Student: How does a nanobody grip a site that mixes greasy leucines and methionines with a tryptophan and charges of both signs? The target is an archaeal DNA-binding protein.

Its sequence is: MPKWMMGEMRNLRALMMLLKPLLAEPRRSIIKILSEGVKGTNEIYQALQERGLNMPRSTLYYHLSALEDAGIIEMAGYREEGGGAPEKLWKLKVRKIGIDLVTGEVFKE

The starting nanobody is: QLQLVESGGGLVQAGGSMRLSCAASRNILYSAMGWHRQAPGKQRELVAKILGYVTDYADSVKGRFTISRDNTKNTVYLQMNSLKVEDTAVYYCAAYHPLELAEYWGQGTQVTVSS

Tutor: It has to cover nonpolar surface while leaving charged groups either water or a partner. Every structure and outcome we discuss is a computed prediction, with no measurement behind it. Numbering runs sequentially along each chain and follows no antibody scheme.

Student: What do L29K in CDR1 and P98L in CDR3 do to the starting design?

Tutor: The variant ranks better and becomes the incumbent, the design that further substitutions build on. Binder L29 has no consistent partner, whereas K29 lies against target L18, plausibly through its hydrocarbon stem. Binder L98, like the proline, only grazes target A14, L15 and L18. Nearby, binder L99 trades target I97 for A70, and binder H97 loses its hold on target D69 and A70. Neither substitution can take sole credit.

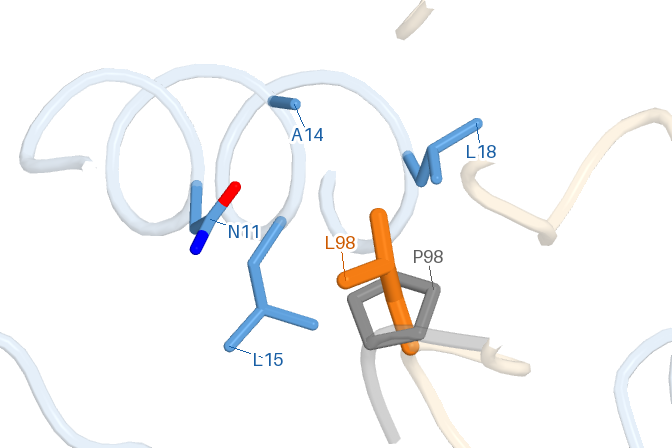
P98L is shown beside target N11, A14, L15 and L18, with the old side chain gray, the new one orange and target residues blue. Here and below, any dashes link polar atoms that lie close in one sampled model; the text counts only contacts that most of the models share.

Student: What about H97P in CDR3?

Tutor: It ranks about the same, so the incumbent stays. The histidine only brushes target D69 and A70, and proline finds no stable contact. Neighboring contacts may balance out: binder L98 and L99 gain target L15 and I97 respectively, while binder E100 loses its salt bridge to target K93.

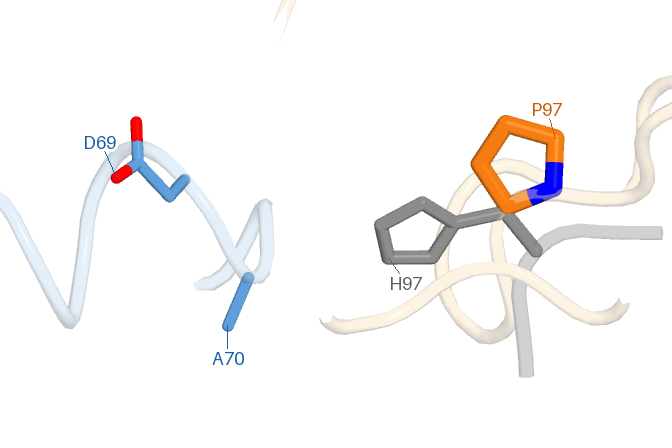
H97P is shown with target D69 and A70.

Student: And Y30W in CDR1?

Tutor: That ranks worse. The tyrosine sits against target L18, L22, D69 and A70, but with tryptophan the nanobody cannot be placed reliably. The double ring may be too bulky for this helical patch.

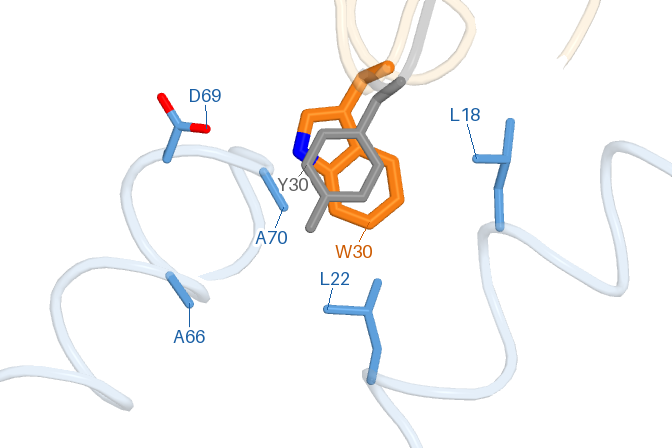
Y30W is shown among target L18, L22, A66, D69 and A70.

Student: How does M33S in CDR1 fare together with K49N in CDR2?

Tutor: The pair ranks worse. Binder M33 hardly reaches target W4, but binder K49 rests on that tryptophan, hydrogen-bonds to its backbone and forms a salt bridge with target E8. The variant has no dependable binding mode. Losing lysine's reach and charge is a plausible cause, though M33S may also disturb the fold.

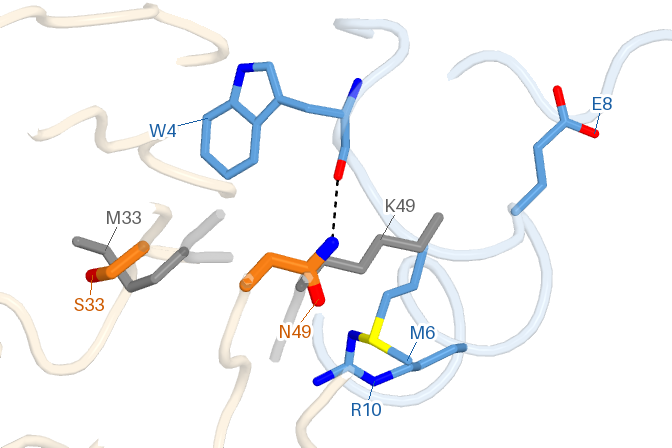
K49N and M33S are shown with target W4, M6, E8 and R10.

Student: What happens with G34S in CDR1?

Tutor: The ranking is essentially unchanged, and glycine stays. Serine presses against target W4, which glycine only skims, but binder A94 loses its contact with the same tryptophan. One contact seems to replace another.

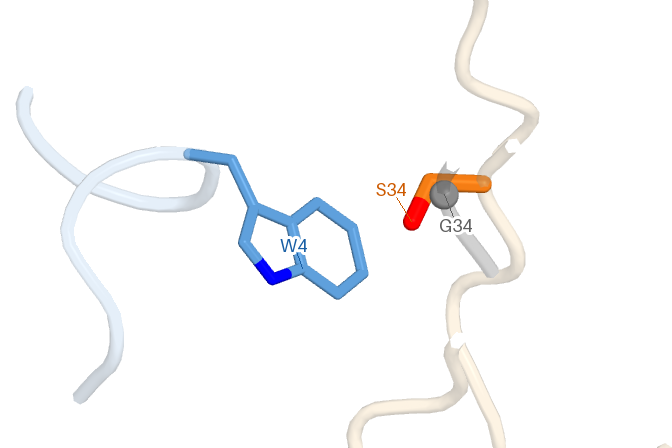
G34S is shown next to target W4.

Student: And L99I in CDR3?

Tutor: This variant ranks better and is the new incumbent. Leucine touches target L15, L19 and A70, while isoleucine touches target L19 and I72. Binder L51 also picks up target R10. Branching closer to the backbone may suit this nonpolar patch, at least with the loop's present sequence.

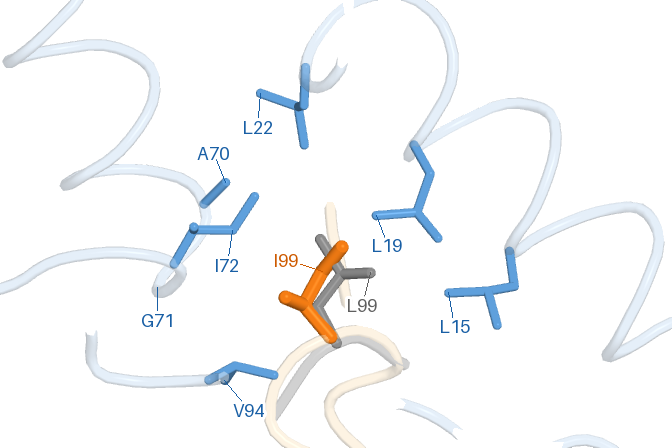
L99I is shown with target residues including L15, L19, A70 and I72.

Student: What does Y30F do?

Tutor: It ranks level with the incumbent, which keeps tyrosine. Phenylalanine retains target L18, D69 and A70 but not L22, and binder N27 loses a hydrogen bond to the backbone of target D69. The ring appears to matter more than its hydroxyl.

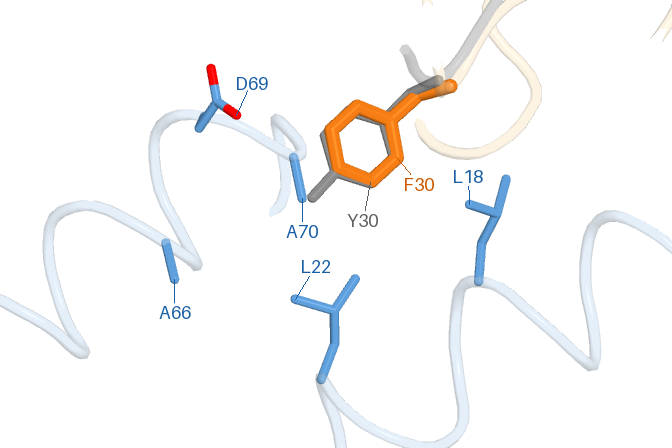
Y30F is shown among target L18, L22, A66, D69 and A70.

Student: How about V54I in CDR2 with L98D?

Tutor: Together they rank far worse. In the incumbent, binder V54 leans on target R10, and binder L98 lies just within reach of target M5, A14, L15 and L18. No trustworthy complex emerges for the variant. A carboxylate would probably lose water there without gaining a partner, although V54I could share the blame.

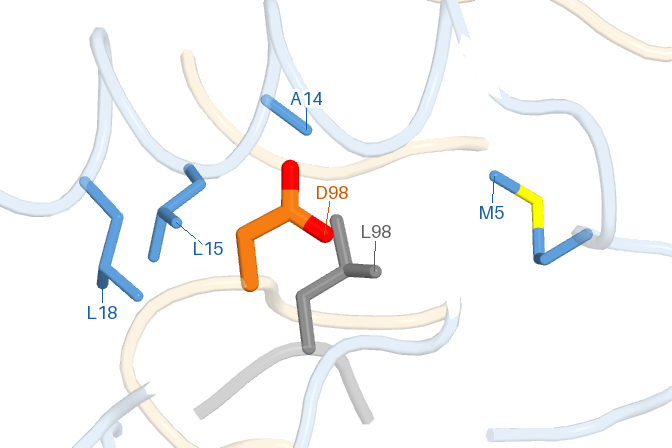
L98D is shown with target M5, A14, L15 and L18.

Student: And D56S in CDR2 with L98Y?

Tutor: This combination ranks worse. Tyrosine makes fuller contact than leucine, covering target M5, N11, A14 and L18 and hydrogen-bonding to N11. Serine, however, gives up the salt bridge from binder D56 to target R10 and finds no replacement. That loss may outweigh the extra packing, or the tyrosine may itself be unfavorable.

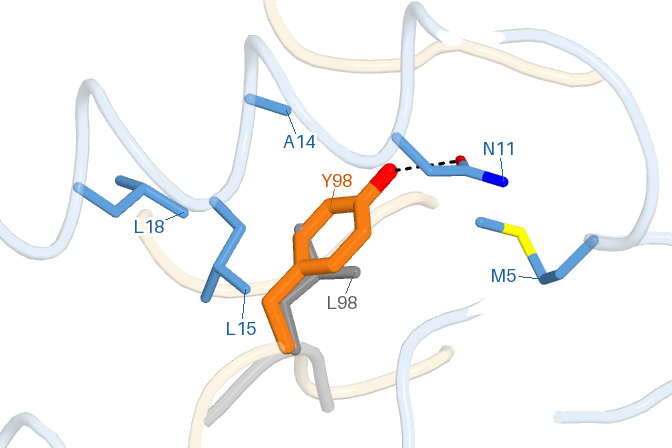
L98Y is shown with target M5, N11, A14, L15 and L18.

Student: What comes of I99L with L101S, both in CDR3?

Tutor: They rank better, and both carry forward. The restored binder L99 exchanges target L19 and I72 for I97 and makes a backbone hydrogen bond to target K108. Binder L101 covers target I97, V106, F107 and K108, whereas serine only grazes V106 and K108. Perhaps the smaller neighbor gives L99 room to reach the target's strands, but the two effects are not separated.

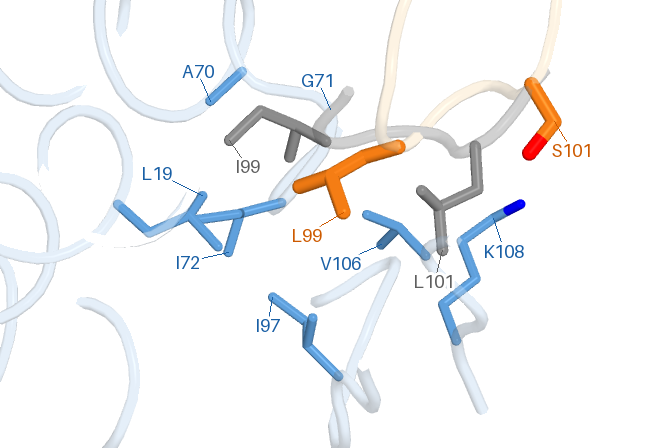
I99L and L101S are shown with target residues including L19, I72, I97, V106 and K108.

Student: How does Y30V compare?

Tutor: It ranks far worse. The incumbent's tyrosine spans target L22, D69 and A70, and with valine the docking becomes uncertain. Valine is probably too short to bridge those helical surfaces.

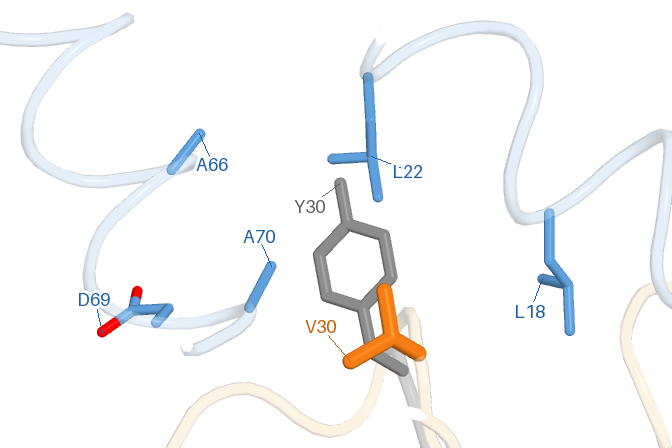
Y30V is shown among target L18, L22, A66, D69 and A70.

Student: And Y30R?

Tutor: Arginine also ranks far worse. One might expect it to pair with target D69, but no credible arrangement replaces the tyrosine's packing. Taken together, the substitutions here suggest a need for a single, uncharged aromatic ring.

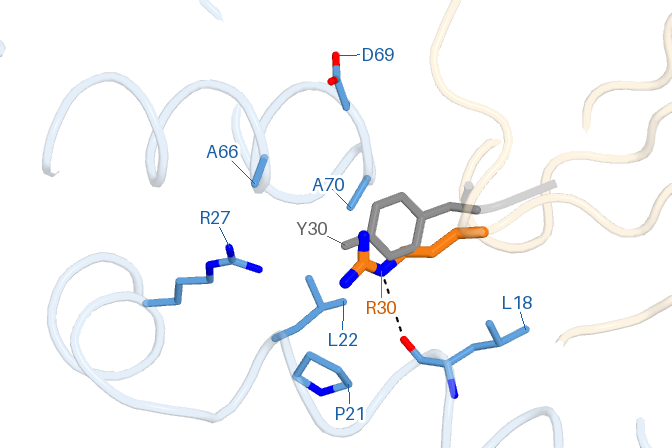
Y30R is shown with target residues including L18, L22, R27, D69 and A70.

Student: What about Y53R in CDR2 plus L99R?

Tutor: That variant ranks far worse. Binder Y53 has no regular partner, while binder L99 contacts target I97 and K108. The variant's placement is unreliable, so its contacts are unknown. Pushing a charge into the leucine's largely nonpolar surroundings is the likelier problem, though Y53R is not cleared.

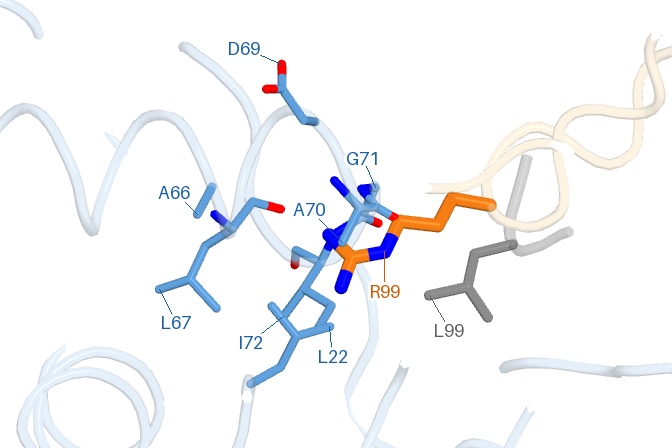
L99R is shown with the variant laid onto the incumbent's pose, near target residues including L22, L67, A70 and I72.

Student: What does S101G change?

Tutor: The ranking holds steady, so serine remains. It only brushes target V106 and K108, and glycine makes no lasting contact, suggesting that this small side chain contributes little.

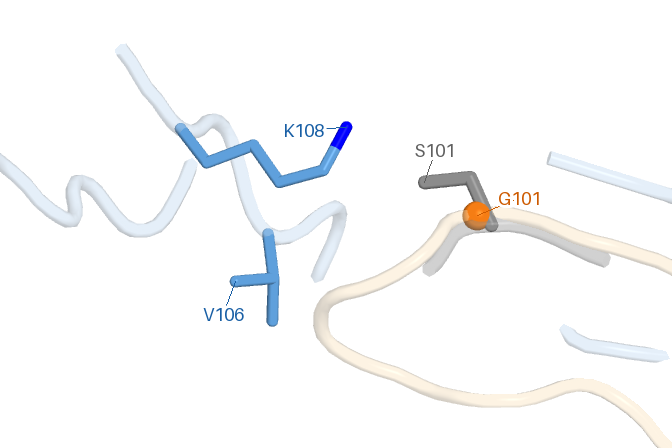
S101G is shown beside target V106 and K108.

Student: And E103M in CDR3?

Tutor: Methionine ranks far worse. The glutamate lies against target P2 and hydrogen-bonds to target W4. Methionine touches W4 but keeps neither interaction, and binder A94 loses the tryptophan too. Nonpolar contact apparently cannot replace a well-placed hydrogen bond here.

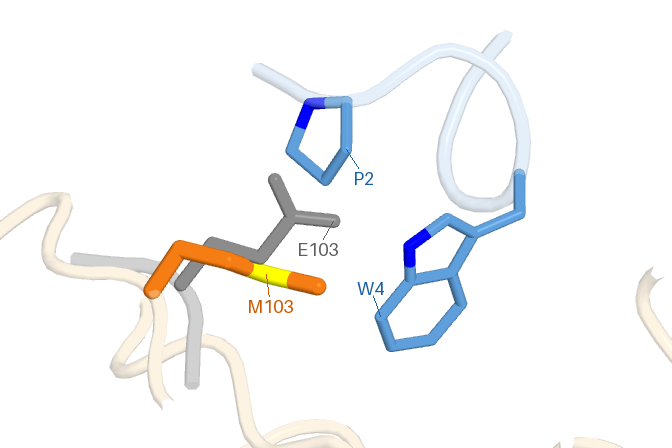
E103M is shown with target P2 and W4.

Student: How does E100D in CDR3 do?

Tutor: It ranks better and takes over as incumbent. The glutamate at this stage only skims target G71, K93 and K108, whereas aspartate forms a salt bridge with K93. The charge is the same, so the shorter, less flexible side chain probably positions it better.

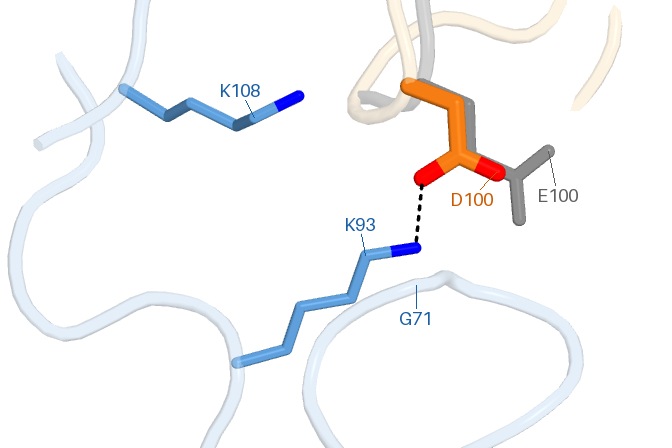
E100D is shown with target G71, K93 and K108.

Student: What about L51D in CDR2?

Tutor: The variant ranks far worse. Leucine lies along the target helix at N11, A14, L15 and L18. Aspartate instead contacts target M5 and R10, forming salt bridges with target R10 and R13. Those bridges seem unable to repay the lost hydrophobic packing.

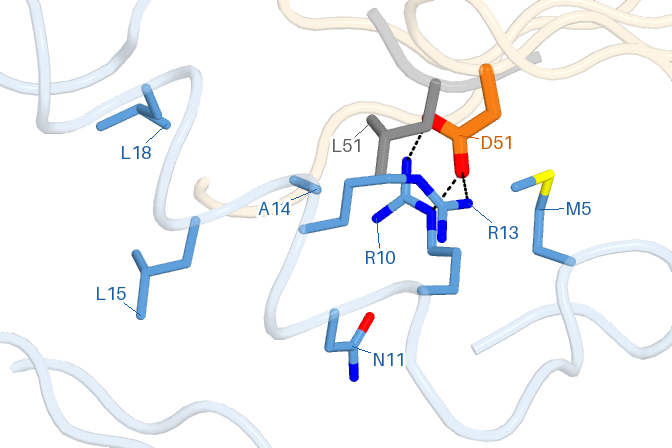
L51D is shown with target M5, R10, N11, R13, A14, L15 and L18.

Student: And L99I combined with D100L?

Tutor: The two rank far worse. Binder residue 99 moves from target I72 and I97 to L19 and A70, losing its backbone hydrogen bond to target K108. Binder L100 touches target G71 but cannot keep the salt bridge to target K93. Since L99I helps in the earlier loop, the cause may be the missing charge, the changed neighbors or both.

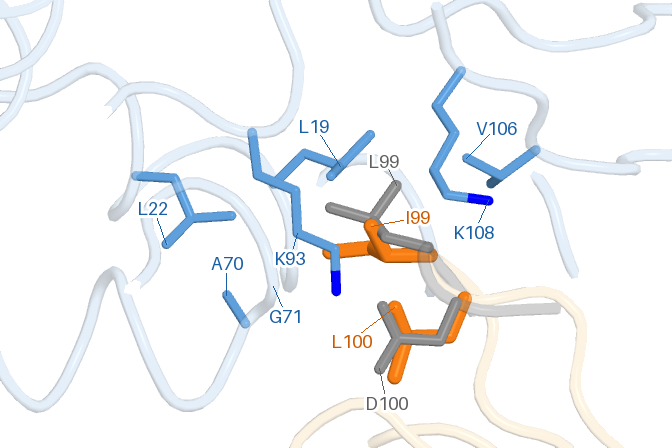
L99I and D100L are shown with target residues including L19, A70, G71, K93 and K108.

Student: Which design comes out best overall?

Tutor: The one carrying L29K, P98L, E100D and L101S, with leucine back at 99. It ranks far better than the start, and its interface is predicted with confidence.

Its sequence is: QLQLVESGGGLVQAGGSMRLSCAASRNIKYSAMGWHRQAPGKQRELVAKILGYVTDYADSVKGRFTISRDNTKNTVYLQMNSLKVEDTAVYYCAAYHLLDSAEYWGQGTQVTVSS

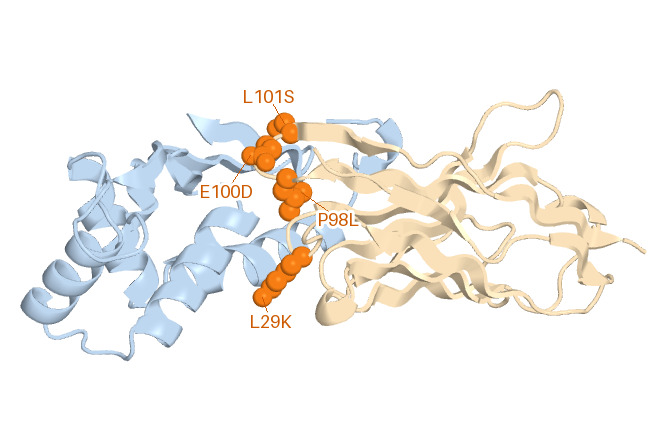
The whole final complex is shown with the target pale blue, the binder pale orange and side chains that differ from the start as orange spheres.

Student: So what does this target want from a binder?

Tutor: The predictions favor surrounding target W4 with binder A32, H36, L46, A94 and Y96, with hydrogen bonds from binder K49 and E103. On the target's helices they favor a tyrosine or phenylalanine at binder 30 and leucine at 51. In CDR3 they favor aliphatic residues at 98 and 99, with the choice of leucine or isoleucine at 99 apparently depending on its neighbors, and a small residue at 101 alongside L99. Binder K29 is supported only together with L98.

Acidic side chains appear to suit binder 56 and 100, opposite target R10 and K93, with aspartate preferred at 100. The predictions argue against charges at binder 30 and 51, and probably at 98 and 99, against tryptophan or valine at 30, and against giving up a well-placed polar interaction merely to add nonpolar contact.